Target, the bacterial large ribosomal subunit protein bL17: MRHRVAGRKLSRPTGHRLSMYFNLAAELLRHESIMTTEAKAKEARIMTDKMITLGKSGGLHSRRQALALLGDKKVVEKVFGELATRYANRSGGYTRVLKSGSRRGDGASMALLELVR

Starting design, a 91-residue minibinder: DPEIDSIIDTFEYLMGMLEKMREAVQEEIDSTKERLKNPNLSRKERRDLEQELREHKRSYREIERRMRGVRKEFRINLREAIQHARERAAQ

Here is the predicted structure of the unmutated complex.
């Protein structure tokens, strides 16, 4: 056995945590900055923009859909509270993507995806 | 009816995204299975690919779980919106 702590997680591989698009959007809303592939960033950005738009409009049906998709009540509370207030006077453009080169292995273009202040 | 239109638009957008994500994950599953056919893989490379495959399959199941949730909430939202519209028409 190479390591006695084989069950001890190899410091959570970043790729595994960010492999799900809706998990990426929830992480972006939670931490406001994430590193991922450019392809995943594009999809997470679209979903994140939609979630912020839903939070701004409010309403029970929007909150229900956000919870069904994001699966995290605290993130939904942030979206419908703090973020809705933050972006109340902005009509889009809630995220930005900064290209960050290519990852070896699969050749994926990498990007830093962030909420716009 | 603006309420009904909003509910349908949100549902179609979210389902469309989830369907594309599921398709992308299926492509990753297929690609990983194909890479596992390489007889020249080291033991480590094979283990890494097998772990990757398990993670893609887990992602696929999670997307499907999310799709079921979005459908459930859509049905609830739509039923309520139709009732609201009927109440308005009756006034």
């Amino acid at each position: 056995m190479r390591h006695r702590v084989a069950g001890r997680k190899l410091s959570r591989p970043t790729g595994h945590r960010l492999s799900m698009y809706f998990n990426l959007a929830a992480e972006l809303l939670r931490h406001e900055s994430i590193m991922t592939t450019e392809a995943k960033a594009k999809e997470a950005r679209i979903m994140t923009d939609k979630m912020i738009t839903l939070g701004k409009s409010g309403g029970l049906h929007s909150r229900r859909q956000a919870l069904a998709l994001l699966g995290d009540k605290k993130v939904v509370e942030k979206v419908f509270g703090e973020l809705a207030t933050r972006y109340a006077n902005r009509s889009g453009g809630y995220t930005r993507v900064l290209k960050s080169g290519s990852r070896r292995g699969d050749g994926a273009s990498m990007a830093l995806l962030e909420l716009v202040r | 009816d603006p309420e009904i239109d909003s509910i349908i638009d949100t549902f179609e957008y979210l389902m469309g995204m989830l369907e594309k994500m599921r398709e992308a994950v299926q492509e990753e599953i297929d690609s990983t299975k194909e890479r596992l056919k390489n007889p020249n893989l080291s033991r480590k490379e094979r283990r890494d690919l097998e772990q990757e495959l398990r993670e893609h399959k887990r992602s696929y199941r999670e997307i499907e779980r999310r799709m079921r949730g979005v459908r459930k909430e859509f049905r609830i939202n739509l039923r309520e919106a139709i009732q609201h519209a009927r109440e308005r028409a009756a006034q």

The site on bL17 was largely helical, with a hydrophobic patch (Tyr21, Phe22, Met47, Leu69) and polar residues including Lys50, His61, Arg64 and Gln65. The binder's first helix mostly packed against this surface, while its second added hydrogen bonds and salt bridges. All structures here were modelled, so every effect on binding is a prediction rather than a measurement.

Each round made substitutions in the best binder so far, called the working design.

## Round 1: Ser6Asn/Ser59Val/Gly69Val

Binder Ser6, in helix 1, grazed target His61. In helix 2, Ser59 rested against target Met20 and Gly69 just reached target Ala68. The predicted outcome was a loss of affinity. The variant had no reliable bound pose, leaving no contacts to show which substitution was responsible, and it was set aside.

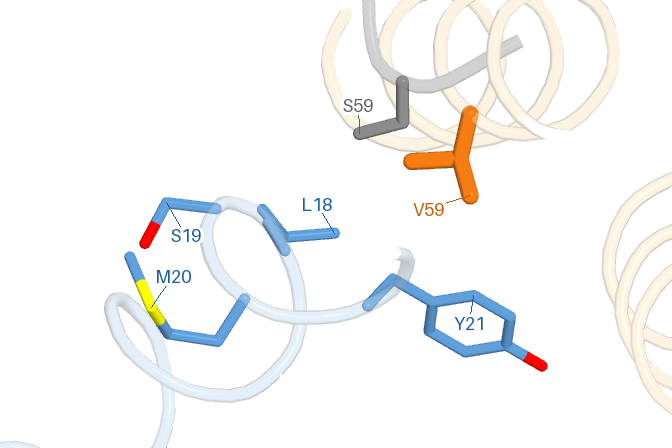
Ser59Val near target Leu18, Ser19, Met20 and Tyr21, with the old side chain gray, the new one orange and target residues blue. The close-ups each come from a single predicted structure, whose polar contacts are dashed; the text counts only contacts that most of the models share.

## Round 2: Ser59Asp/Arg66Tyr

In helix 2, Ser59 touched target Met20, while Arg66 lay against target Phe22 and Leu69 and hydrogen-bonded to the latter's backbone. Carrying this pair, the binder formed a weaker predicted interaction than the working design and could not be placed with confidence. A rigid ring may have failed to reproduce arginine's backbone bond, though the aspartate could also have contributed.

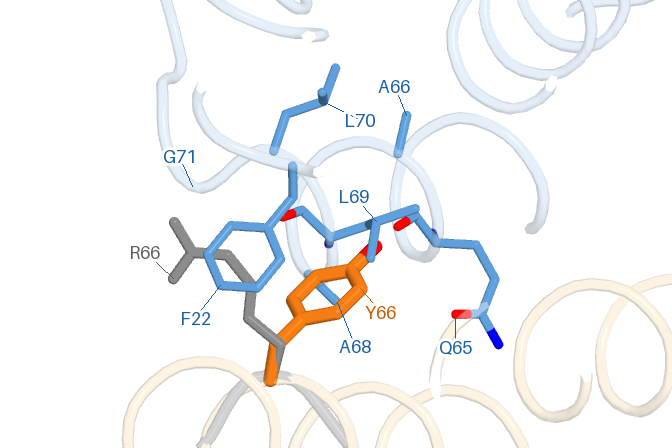
Arg66Tyr, overlaid on the earlier pose, near target Phe22, Ala68 and Leu69.

## Round 3: Glu62Lys

Binder Glu62, in helix 2, leaned on target Met20. Against the working design, Glu62Lys was predicted to be weaker. No dependable pose emerged. The target is rich in arginine and lysine, so turning a negative charge positive plausibly introduced repulsion.

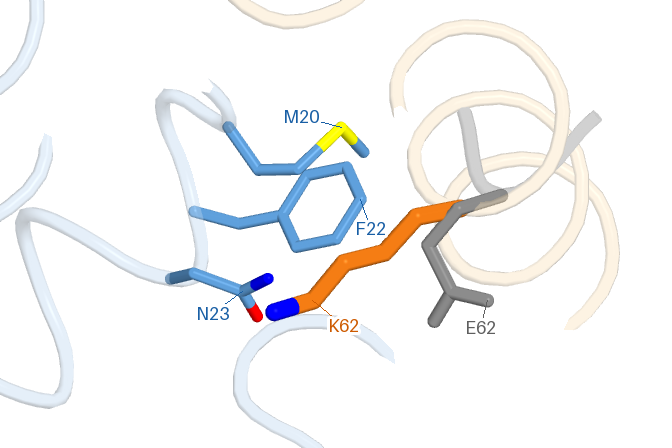
Glu62Lys, overlaid on the earlier pose, near target Met20, Phe22 and Asn23.

## Round 4: Leu18Phe/Glu73Ala/Asn77Ser

Binder Leu18, in helix 1, contacted target Phe22 and Leu69. In helix 2, Glu73 formed a salt bridge with target Arg64, and Asn77 hydrogen-bonded to that arginine and the backbone of target His61. For this trio, the prediction was reduced affinity, with no trustworthy pose. Shortening both polar side chains may have loosened their hold, or the larger ring may have crowded the patch.

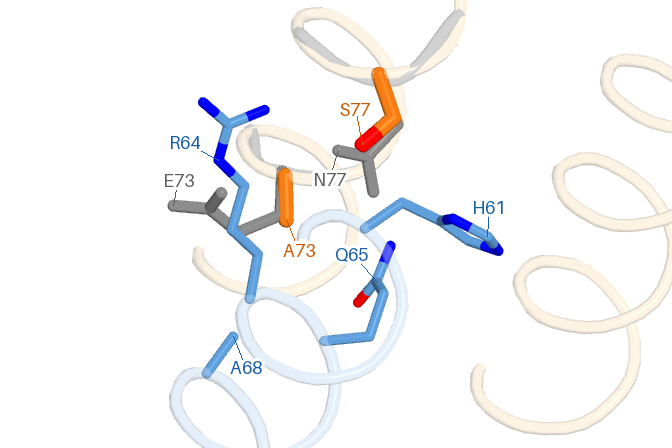
Asn77Ser and Glu73Ala, overlaid on the earlier pose, near target His61, Arg64 and Gln65.

## Round 5: Asn77His

This time binder Asn77, which linked target His61 and Arg64, changed alone. With histidine there, the modelled interaction was weaker than the working design's, and the pose was uncertain. Asparagine's compact amide can donate one hydrogen bond while accepting another, and the ring probably could not match its geometry.

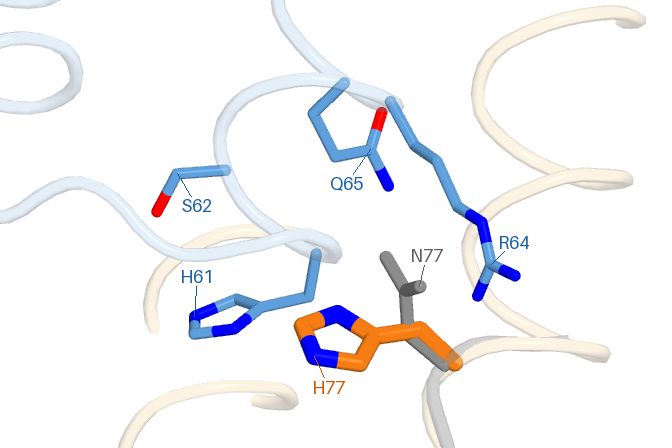
Asn77His, overlaid on the earlier pose, near target His61, Arg64 and Gln65.

## Round 6: Ser59Thr

Binder Ser59, beside target Met20, kept its hydroxyl and gained a methyl group. Compared with the working design, still the starting sequence, Ser59Thr was predicted to bind more weakly. There was no reliable pose to inspect, but branching next to the backbone, which threonine shares with the valine of round 1, may have suited this helical position poorly.

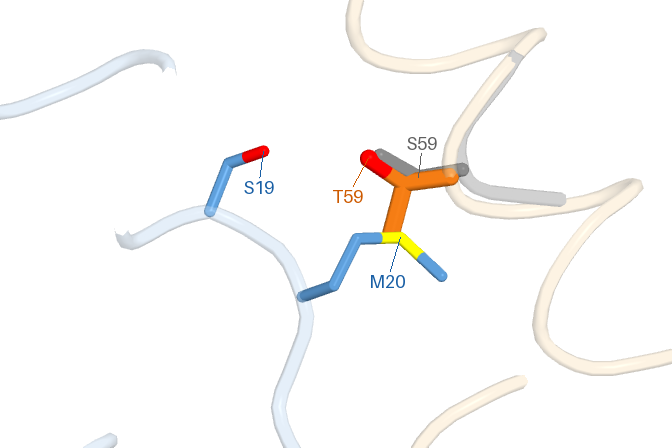
Ser59Thr, overlaid on the earlier pose, near target Ser19 and Met20.

## Round 7: Arg66Lys/Glu73Asn

Binder Arg66 lay across target Phe22 and Leu69, and binder Glu73 paired with target Arg64. The predicted outcome was a large gain of affinity, and this variant became the working design.

Binder Lys66 kept arginine's packing and its bond to the target Leu69 backbone. Binder Asn73 traded the salt bridge for a hydrogen bond to the target Arg64 backbone and nestled against target Arg64 and Gln65. The pose shifted, and binder Ile63 left target Phe22. The smaller side chains may have let helix 2 seat better, but neither substitution was tested alone.

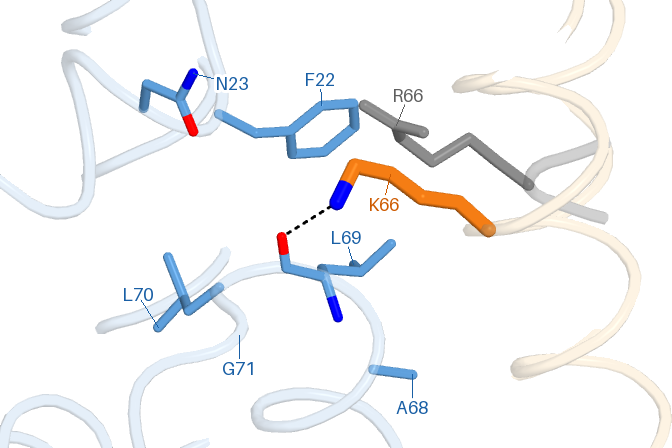
Arg66Lys near target Phe22, Ala68 and Leu69.

## Round 8: Ile7Val

Binder Ile7, early in helix 1, touched target His61. Carrying Ile7Val, the binder formed a predicted interaction that roughly matched the working design's, and the substitution was not kept. Valine still reached the histidine, suggesting that isoleucine's extra carbon added little.

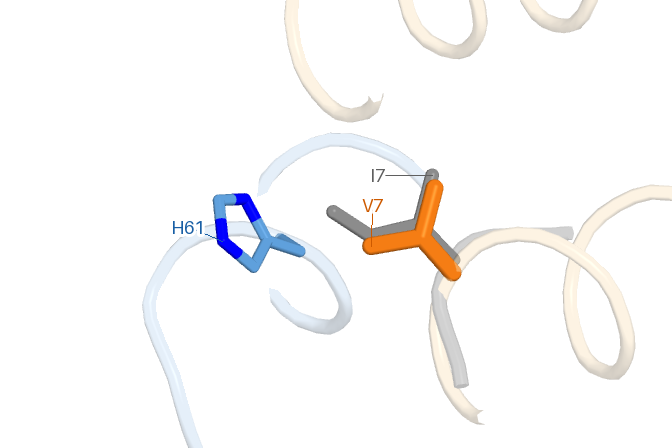
Ile7Val beside target His61.

## Round 9: Met21Gln/Glu28Arg/Glu80Leu

In helix 1, Met21 sat against target Phe22 and Glu28 brushed target Arg4. In helix 2, Glu80 formed a salt bridge with target Arg64. Relative to the working design, predicted binding was far weaker, with no convincing pose. Each change had a possible cost: a polar amide on the hydrophobic patch, a positive charge near an arginine, and a missing salt bridge.

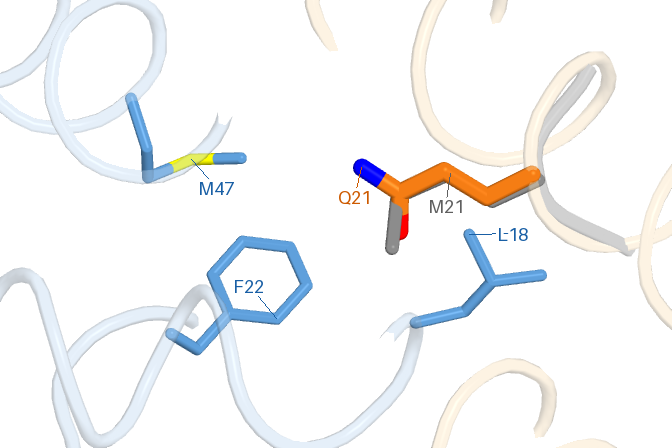
Met21Gln, overlaid on the earlier pose, near target Leu18, Phe22 and Met47.

## Round 10: Glu28Met/Lys66Gln/Val70Leu

Binder Glu28 only skimmed target Arg4, binder Lys66 engaged target Phe22 and Leu69, and the backbone of binder Val70 hydrogen-bonded to target Gln65. The prediction here was a large loss of affinity, and the binder could not be reliably positioned. Glutamine may have been a poor stand-in for lysine, or leucine too bulky where the helix ran close to the target.

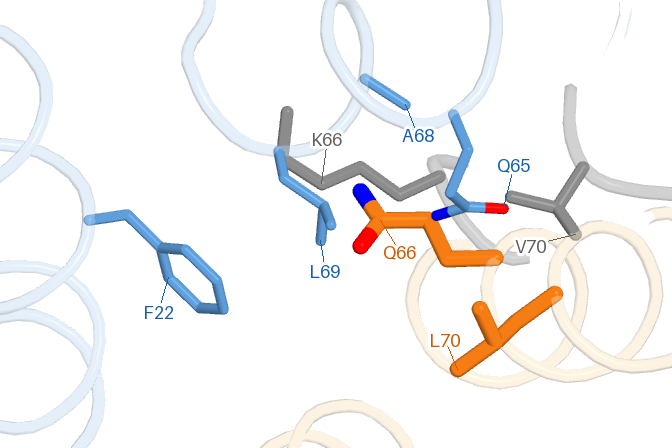
Lys66Gln and Val70Leu near target Phe22, Gln65, Ala68 and Leu69.

## Round 11: Met17Val/Asn77Asp

Binder Met17, in helix 1, reached target Met47 and Lys50, while binder Asn77 bridged the target's His61 backbone and Arg64. With both replaced, the computed interaction was weaker than the working design's.

Binder Val17 scarcely reached target Met47. Binder Asp77 hydrogen-bonded to target His61 and formed a salt bridge with target Arg64, but lacked the backbone bond. Binder Glu80 lost its own bridge to that arginine. These losses apparently outweighed new packing of binder Thr10 on target His61 and binder Val70 on target Gln65.

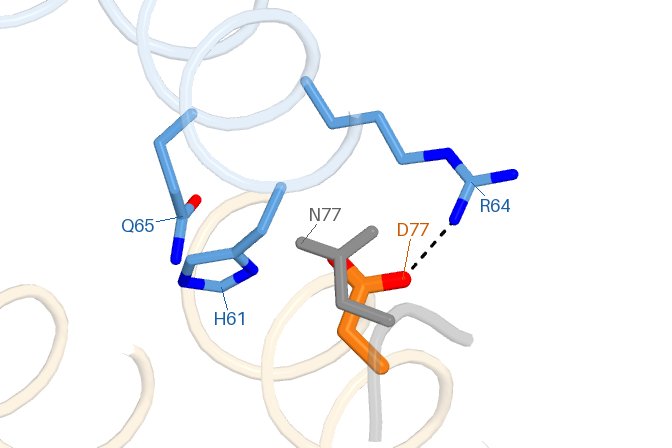
Asn77Asp near target His61, Arg64 and Gln65.

## Round 12: Glu52Phe

Binder Glu52, in helix 2, made glancing contact with target Pro13. Glu52Phe and the working design were predicted to be about equivalent, so the substitution was left behind. The ring found no consistent partner, as might be expected at the fringe of an interface.

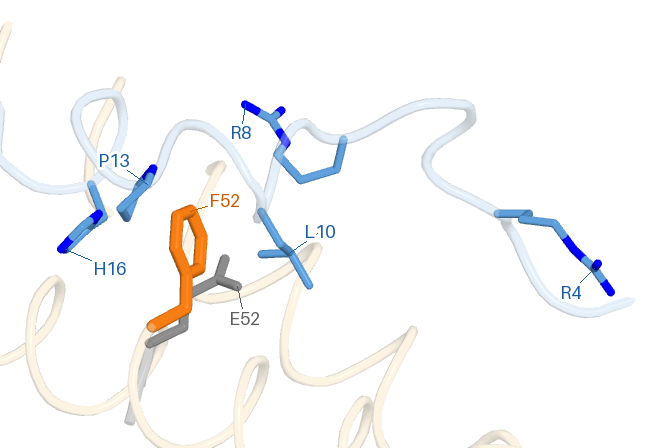
Glu52Phe with target Arg8, Pro13 and His16.

## Round 13: Ile7Val/Met21Phe/Glu52Leu

Binder Ile7 and Met21 touched target His61 and Phe22, respectively, and binder Glu52 grazed target Pro13. The predicted outcome was a gain of affinity, and all three substitutions entered the working design.

Binder Phe21 settled among target Tyr21, Phe22, Glu43, Ile46 and Met47. Binder Val7 kept the histidine contact, and Leu52 had no lasting partner. As the pose shifted, binder Tyr13 gained packing and a hydrogen bond with target Thr53, and binder Met17 reached target Ile46. The aromatic ring plausibly filled the patch better than methionine, although no variant isolated its effect.

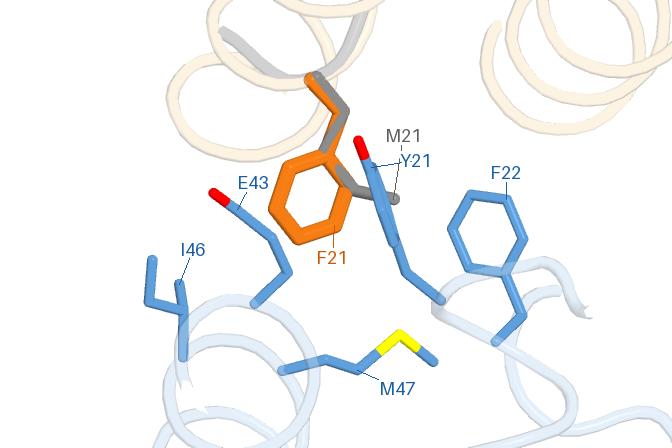
Met21Phe, with the old binder overlaid on the new pose, among target Tyr21, Phe22, Glu43, Ile46 and Met47.

## Round 14: Glu62Asp

Binder Glu62 now rested against target Phe22. Carrying Glu62Asp, the binder formed a weaker predicted interaction than the working design.

The shorter side chain hydrogen-bonded to the backbone of target loop residues Leu18 and Ser19, and the pose moved. Binder Leu18 lost target Phe22 and Leu69, and binder Arg58 approached the like-charged target Arg17. Binder Met17 exchanged target Ile46 for Phe22, while binder Phe21 picked up target Leu18. The new bonds seemed to come at the price of better packing elsewhere.

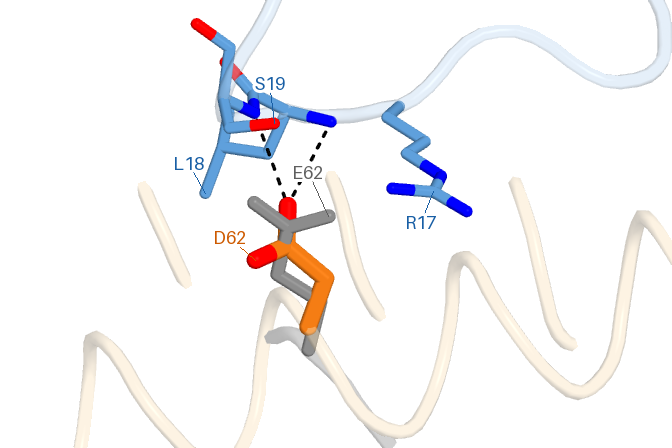
Glu62Asp, with the old binder overlaid on the new pose, near target Arg17, Leu18 and Ser19.

## Round 15: Glu45Arg/Val70Arg

In helix 2, Glu45 lightly touched target Arg8, while Val70 contacted target Leu69 and bonded through its backbone to target Gln65. Against the working design, the pair was predicted to be far weaker, and no credible pose was found. Added positive charge may have repelled the basic target, and arginine may not have fitted in valine's space.

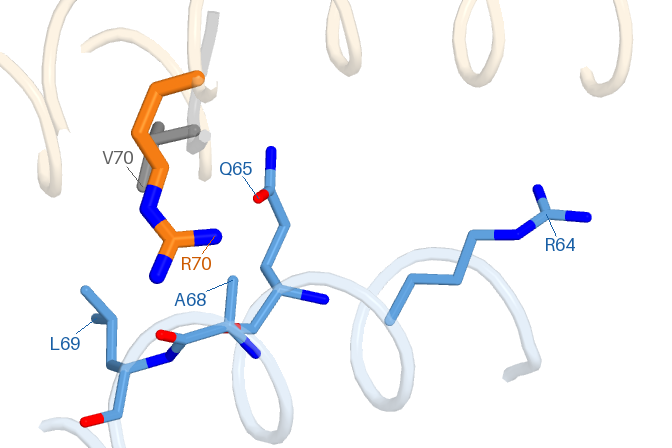
Val70Arg, overlaid on the earlier pose, near target Arg64, Gln65, Ala68 and Leu69.

## Round 16: Tyr13Asp

Binder Tyr13, in helix 1, lay against target Lys50 and Thr53, hydrogen-bonding to the latter. For Tyr13Asp, the prediction was increased affinity, and it joined the working design.

Aspartate gave up the threonine contacts but stayed against target Lys50 and formed a salt bridge with it. The pose shifted, bringing binder Leu14 onto the same lysine. Complementing both its charged tip and its hydrocarbon stem likely explained the gain.

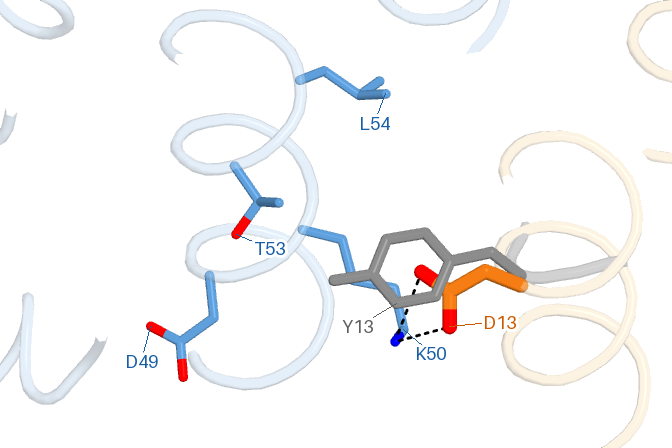
Tyr13Asp near target Lys50, Thr53 and Leu54.

## Round 17: Ser6His/Asp48Tyr/Ser59Leu

Binder Ser6 now hydrogen-bonded to target His61. In helix 2, Asp48 had no regular partner and Ser59 touched target Leu18. With these substitutions, the modelled interaction about matched the working design's, and none was kept.

In a shifted pose, binder His6 only brushed target Ser57 and Ser62, and binder Tyr48 remained unengaged. Binder Leu59 packed against target Met20 and Tyr21, binder Gln51 reached target Pro13, and binder Glu62 lost its packing with target Ser19. Gains and losses may have cancelled.

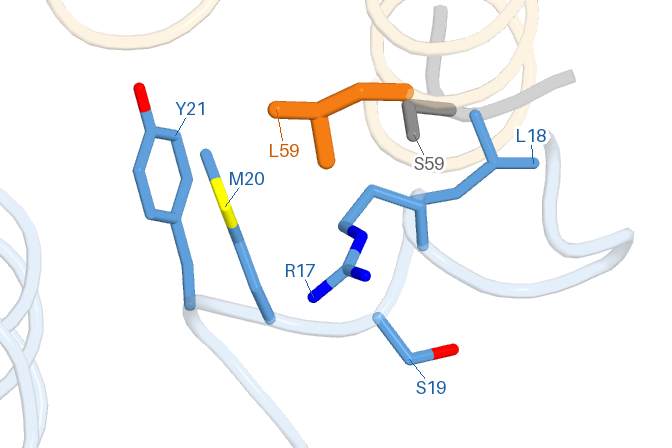
Ser59Leu near target Leu18, Met20 and Tyr21.

## Round 18: Leu14Gln/Asn77Arg

Binder Leu14, in helix 1, sat among target Lys50, Gln65 and Leu69, while binder Asn77 still linked target His61 and Arg64. Next to the working design, predicted binding was far weaker, with no dependable pose. Glutamine may have disrupted hydrophobic packing, and arginine may have been repelled by target Arg64, but their effects could not be separated.

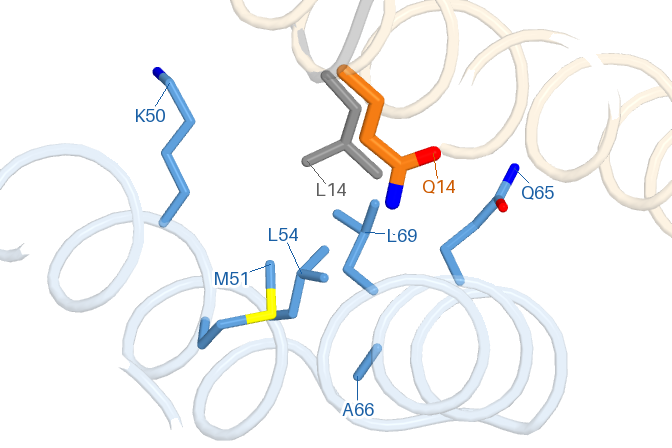
Leu14Gln, overlaid on the earlier pose, near target Lys50, Gln65 and Leu69.

## What the predictions favored

The best design in the series came from round 16. It carried Ile7Val/Tyr13Asp/Met21Phe/Glu52Leu/Arg66Lys/Glu73Asn and was predicted to bind far better than the start, with a confidently modelled interface.

Final design: DPEIDSVIDTFEDLMGMLEKFREAVQEEIDSTKERLKNPNLSRKERRDLEQLLREHKRSYREIERKMRGVRKNFRINLREAIQHARERAAQ

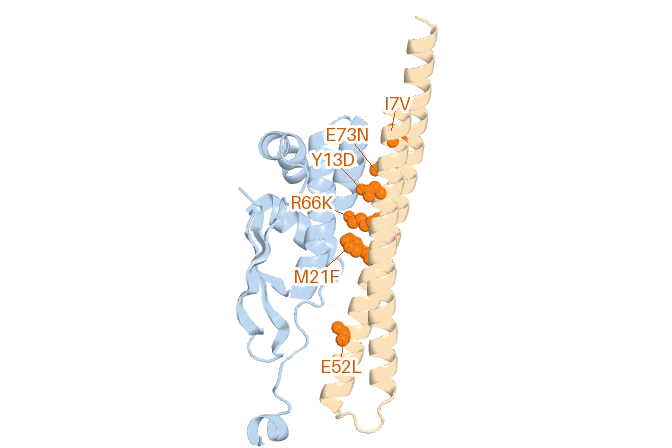
The whole final complex, with the target pale blue, the binder pale orange and side chains that differ from the start as orange spheres.

On binder helix 1, the predictions favored a hydrophobic face of Leu14, Met17, Leu18 and Phe21, covering the target's Phe22, Ile46, Met47 and Leu69. Beside it, they preferred aspartate to tyrosine at binder position 13, opposite target Lys50.

On binder helix 2, they favored glutamate's length and charge at 62, a compact valine at 70, and the combination of Lys66 and Asn73. Those two, like binder Asn77, hydrogen-bonded to the target's backbone. Binder Glu45 and Glu80 complemented target Arg8 and Arg64, while binder positions 7 and 52 tolerated the substitutions tried.

The clearest binder changes to avoid, each predicted to weaken binding alone, were threonine at 59, lysine or aspartate at 62, and histidine at 77. Combined substitutions argued more tentatively against polar residues on the hydrophobic face, larger side chains at 70, other replacements for Asn77, and new positive charges facing the target's arginines.